Student: The target is a bacterial sensory transduction regulator from Selenomonadaceae.

Target sequence: MAEEKKGVETNTKALQFQEFLMENEIDVFSTESTDDARQTVIFRSRIEACGQILPMAIFIDTSIFTIIRTQIIAALPADRQPRIKAYLNELNLRFKIFKYYMRDDGTVFLEVCLPFVDETFDSKMVQLILSVIVQHLEDTYEEIMGHIWGGE

Starting minibinder: MSIIEEIIEALEGAEDLDEKMDDIIEFLQDLIDKGEVSDENLTELFSAAVDLVDEYRKRGEEPSDKFRKRFKEFLRLVIKLFQ

Tutor: All structures and outcomes here come from computational prediction, and real binding could differ.

Student: What does the first step, I25V in the binder, do?

Tutor: Computed binding goes down sharply. Ile25, in helix 2, has no stable contact with the target, yet with valine the complex cannot be placed reliably. Contacts don't explain this, though losing a methyl group might disturb the binder's own packing.

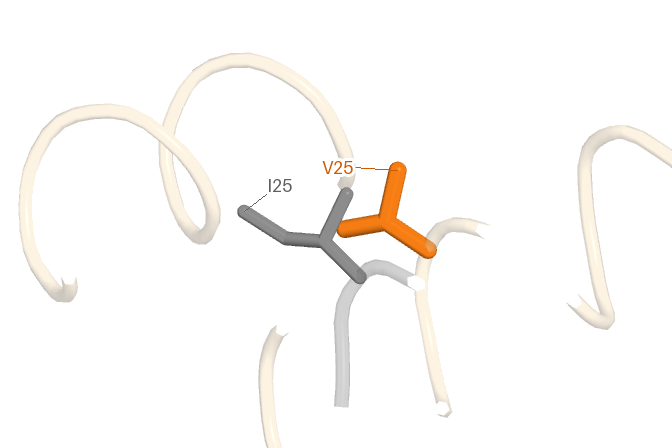
Binder change I25V, with no target residue close enough to draw; close-ups show the old side chain in gray, the new in orange and target residues in blue. These views use one predicted model apiece and draw its polar contacts as dashes; only those that persist from model to model count as bonds in the text.

Student: And I79D, in helix 4?

Tutor: It is expected to reduce affinity greatly. Ile79 rests against the target's Gln135 and His136, while aspartate leaves no convincing bound arrangement. A short, charged side chain probably cannot replace that packing, and may be repelled by the target's Asp139.

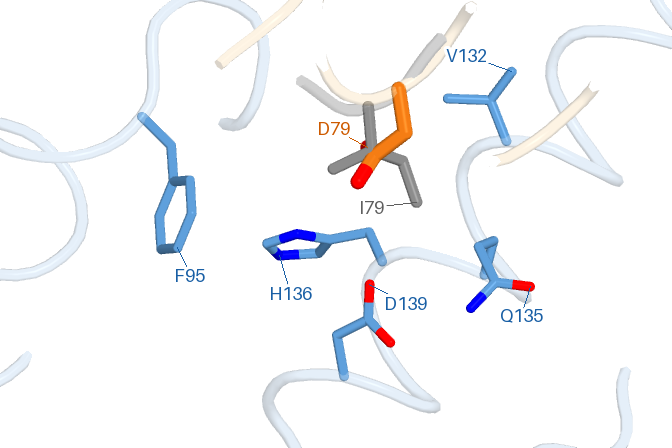
I79D with target residues Phe95, Val132, Gln135, His136 and Asp139.

Student: What about reversing a charge in helix 3 with D54K?

Tutor: That is predicted to be strongly deleterious. Asp54 touches the target's Asn24 and hydrogen-bonds to its Gln127. With lysine, the docking becomes uncertain, perhaps because the starting design depends on that hydrogen bond.

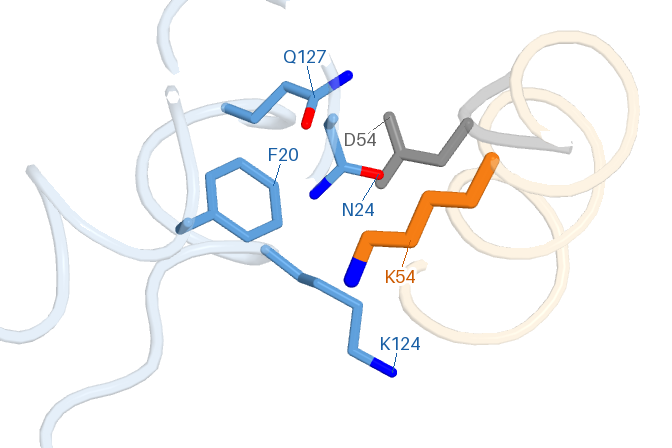
D54K superimposed on the incumbent's pose, with target residues Phe20, Asn24, Lys124 and Gln127.

Student: How does S47I fare?

Tutor: Computed binding falls steeply. Ser47, in helix 3, hydrogen-bonds to the target's Lys124, and the variant has no dependable binding mode. Isoleucine lacks the hydroxyl and is bulkier, either of which could matter.

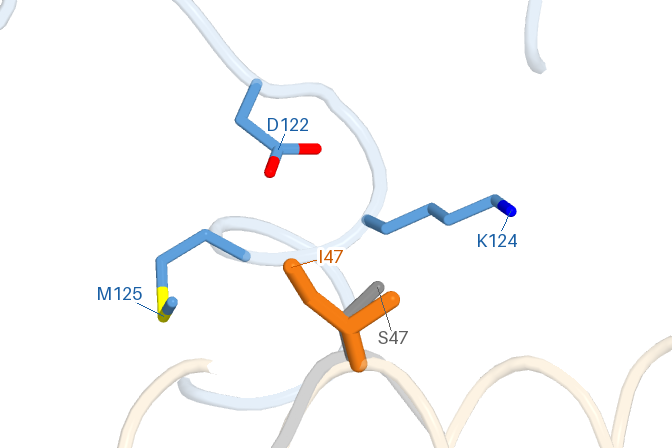
S47I with target residues Asp122, Lys124 and Met125.

Student: What happens with L81E?

Tutor: A large loss of affinity is expected. Leu81, in helix 4, only grazes the target's Lys96, so direct contacts hardly explain why the model cannot settle on a complex with glutamate. The charge might disrupt the binder's own hydrophobic packing.

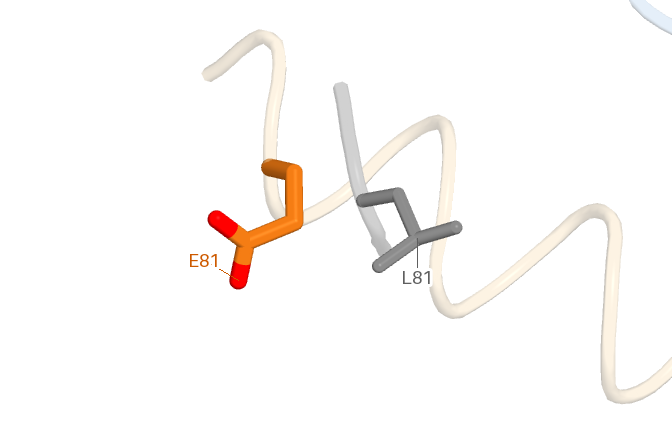
L81E, with no target residue within drawing range.

Student: And F71L, in the same helix?

Tutor: Computed binding goes down, though less drastically. Phe71 lies against the target's Ser131, and with leucine the placement is unreliable. The smaller side chain may leave space that the ring filled. The starting design remains the incumbent.

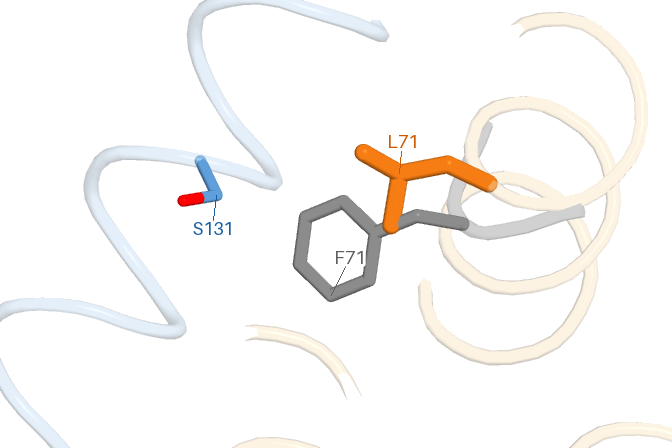
F71L beside the target's Ser131.

Student: What does F46H do in helix 3?

Tutor: It is expected to enhance affinity greatly, and becomes the incumbent. Phe46 sits against the target's Met125 and Leu128. His46 keeps Leu128, reaches Gln127 and Ser131, and hydrogen-bonds to that serine. A ring with polar nitrogens plausibly suits this border between greasy and polar surface.

Neighboring contacts shift too. The binder's Thr43 now meets the target's Met125, while Ser47 loses its hydrogen bond to Lys124 and Val50 leaves Lys124 and Leu128. The gain may therefore partly reflect a reseating of helix 3.

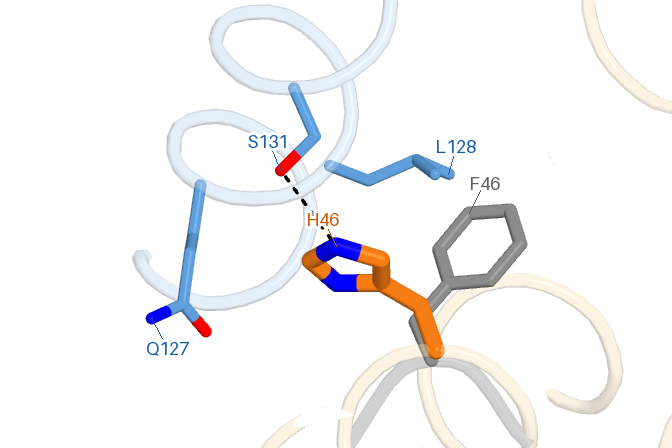
F46H in superimposed binders, with target residues Gln127, Leu128 and Ser131.

Student: With His46 in place, what about L42D?

Tutor: The change is predicted to be highly deleterious. Leu42, in helix 3, just brushes the target's Leu128, and aspartate gives no trustworthy complex. So light a contact explains little, but a charge may be costly beside hydrophobic surface or the binder's core.

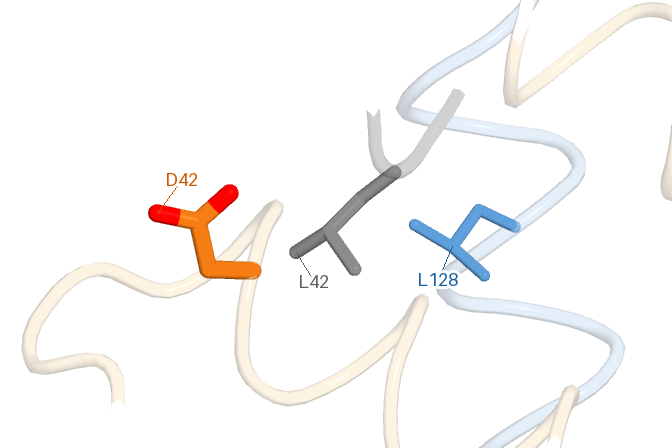
L42D superimposed on the incumbent's pose, near the target's Leu128.

Student: And D39M, about a turn earlier in that helix?

Tutor: Computed binding goes up substantially, so Met39 joins His46 in the incumbent. Both aspartate and methionine contact the target's Met125, so the partner is unchanged. The likely difference is chemistry: a flexible, nonpolar side chain matches that methionine better than a carboxylate, which prefers water.

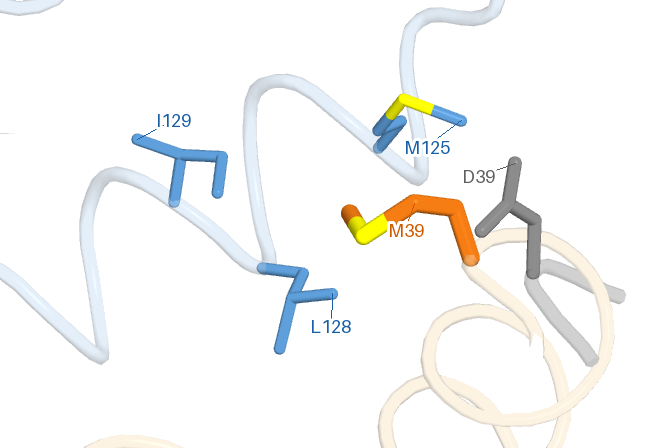
D39M with target residues Met125, Leu128 and Ile129.

Student: What does D54K do on this incumbent?

Tutor: Here it is predicted to be neutral, and is not kept. Asp54 no longer holds a lasting target contact, while Lys54 touches and hydrogen-bonds to the target's Asn24. The earlier penalty may be absent because there is now no bond to Gln127 to lose. The same change can behave differently in different backgrounds.

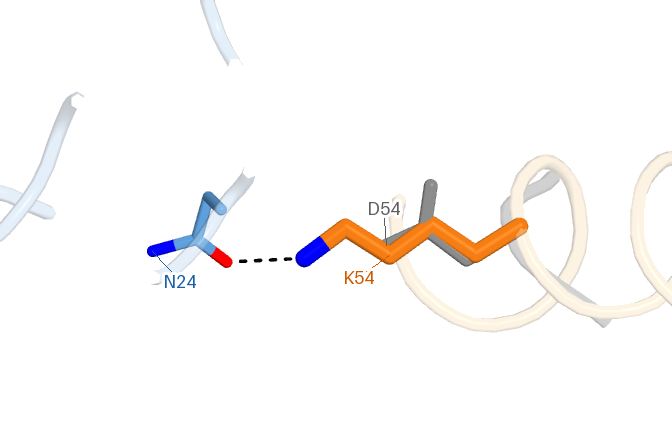
D54K beside the target's Asn24.

Student: How about T43V?

Tutor: Computed binding holds about level, so Thr43 stays. Threonine and the similarly shaped valine both nestle against the target's Lys124 and Met125, suggesting that shape matters more here than the hydroxyl.

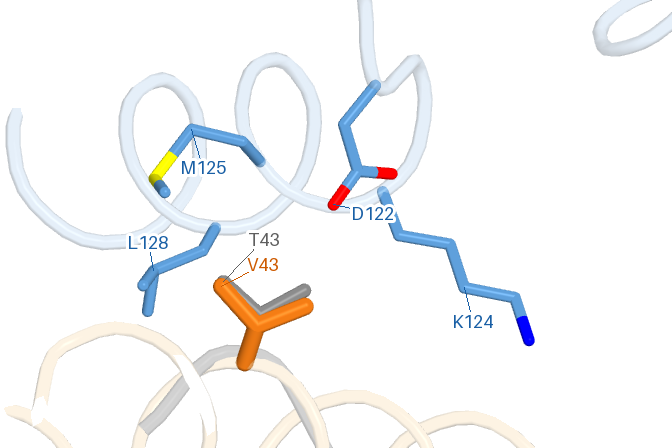
T43V with target residues Asp122, Lys124, Met125 and Leu128.

Student: What comes of K58R, further along helix 3?

Tutor: It is expected to leave affinity much as it is, and the incumbent stands. Neither lysine nor arginine engages the target consistently in this background, and the positive charge is preserved.

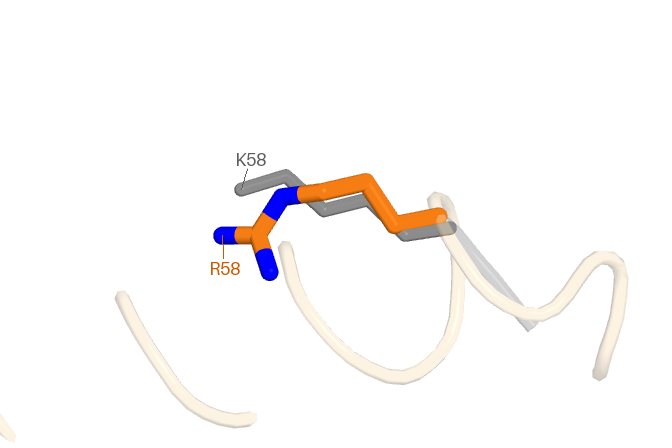
K58R, with no target residue near enough to show.

Student: And a longer side chain with V50M?

Tutor: The predicted effect is neutral, so Val50 remains. Valine and methionine each lean on the target's Gln127, and the extra length finds no new partner.

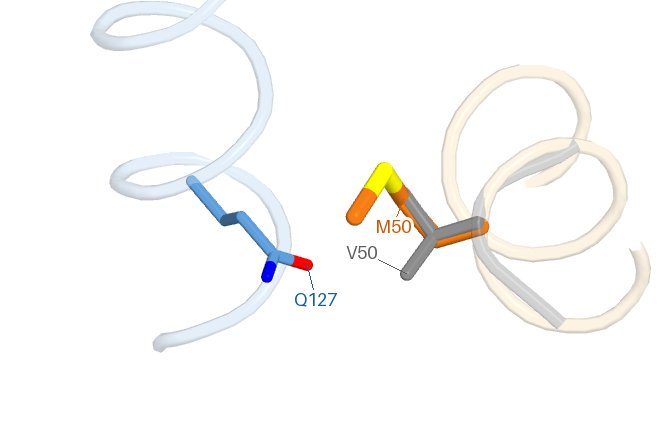
V50M next to the target's Gln127.

Student: What about I4V, in helix 1?

Tutor: Computed binding hardly moves, and the change is dropped. Neither residue makes a persistent target contact. This is the same trimming as I25V, so its cost seems to depend on the location within the binder.

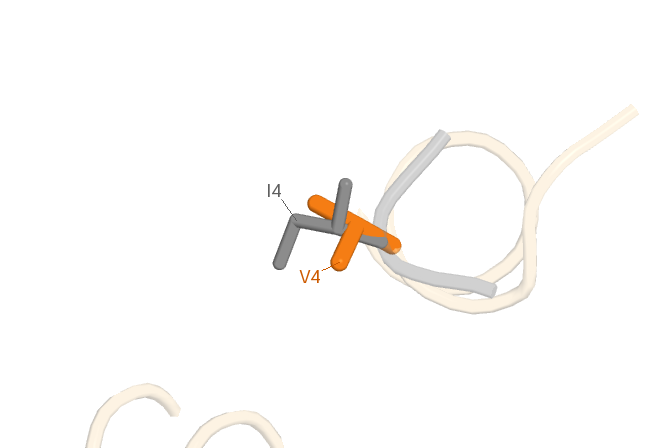
I4V, with no target residue close enough to appear.

Student: How does Q83I, at the binder's C-terminus, turn out?

Tutor: It is predicted to be neutral, and Gln83 is retained. Both residues touch the target's Phe95 and hydrogen-bond through their backbone to its Lys96. That bond needs no particular side chain, which may explain the tolerance.

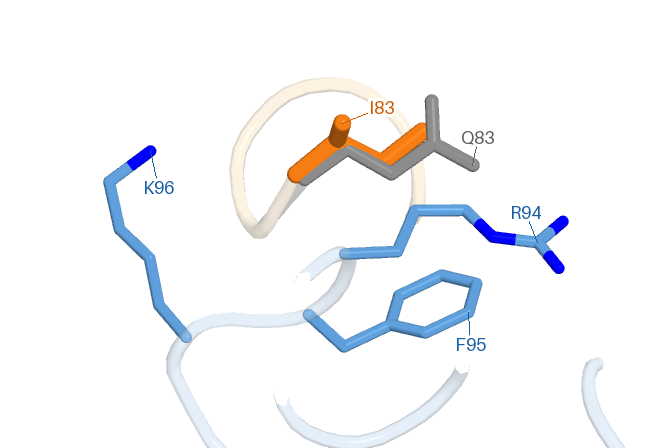
Q83I with target residues Arg94, Phe95 and Lys96.

Student: And V50I?

Tutor: Computed binding is essentially unchanged, so the incumbent keeps valine. Val50 rests on the target's Gln127, whereas isoleucine only skims it. As with methionine, added bulk seems to offer nothing.

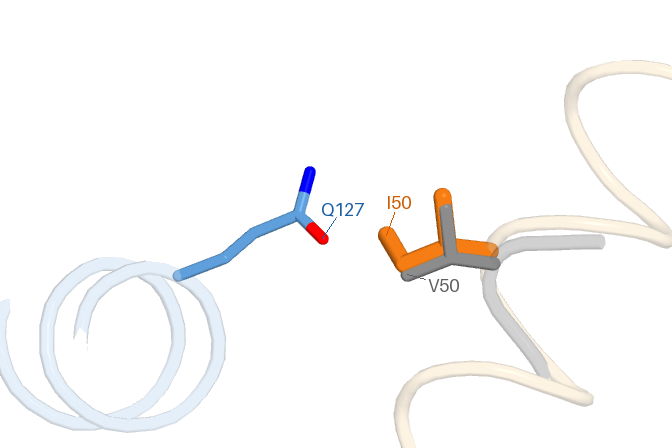
V50I next to the target's Gln127.

Student: What does R76Q do in helix 4?

Tutor: It is predicted to be neutral and is not carried forward. Arg76 forms a salt bridge with the target's Asp139. Glutamine hydrogen-bonds to that aspartate instead and lies against the target's Gln135, which may make up for the lost charge pairing.

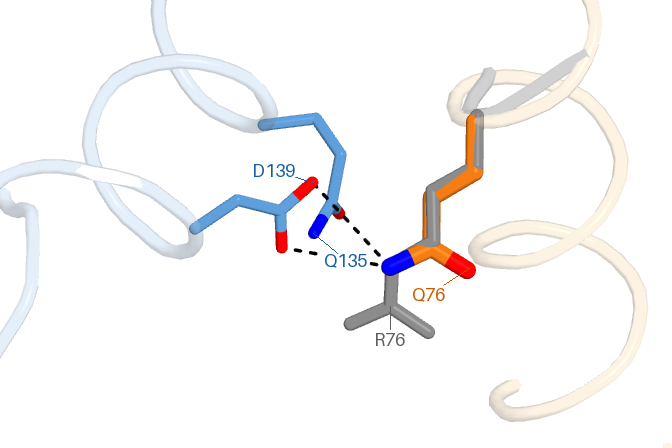
R76Q with target residues Gln135 and Asp139.

Student: Which design comes out best overall?

Tutor: The one carrying F46H and D39M. Its predicted binding is far stronger than the starting design's, and its interface is modelled with confidence.

Final sequence: MSIIEEIIEALEGAEDLDEKMDDIIEFLQDLIDKGEVSMENLTELHSAAVDLVDEYRKRGEEPSDKFRKRFKEFLRLVIKLFQ

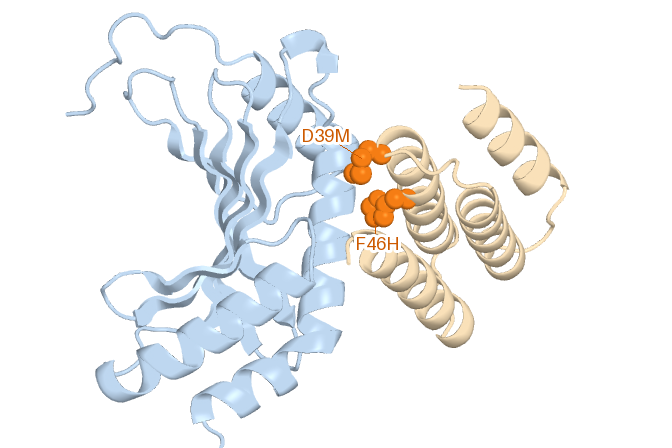
The final complex, with the target in pale blue, the binder in pale orange, and the side chains changed by D39M and F46H as orange spheres.

Student: So what does this target want from a binder?

Tutor: The predictions favor an interface carried by binder helices 3 and 4. On helix 3, they favor nonpolar methionine at position 39 against the target's Met125, and histidine at 46, which covers the target's Leu128 while hydrogen-bonding to its Ser131. Threonine or valine serves at 43, and valine is enough at 50.

On helix 4, the modelled interface uses hydrophobic side chains: Leu75 on the target's Ser131 and Gln135, Val78 on Val132, Ile79 on Gln135 and His136, and Phe82 on Ile97, Ile129 and Val132. Of these, only position 79 is probed by a change. Arginine or glutamine at 76 can pair with the target's Asp139, and the backbone of binder residues 81 to 83 hydrogen-bonds to its Lys96.

The predictions argue against acidic replacements for the binder's Leu42, Ile79 and Leu81. In the starting background they also disfavor shrinking Ile25 or Phe71, isoleucine at 47 and lysine at 54, although that lysine is tolerated once His46 and Met39 are present. Above all, they favor matching the chemistry of the target's Met125 to Ser131 stretch, with nonpolar packing on its hydrophobic side chains and a hydrogen-bonding partner for its serine.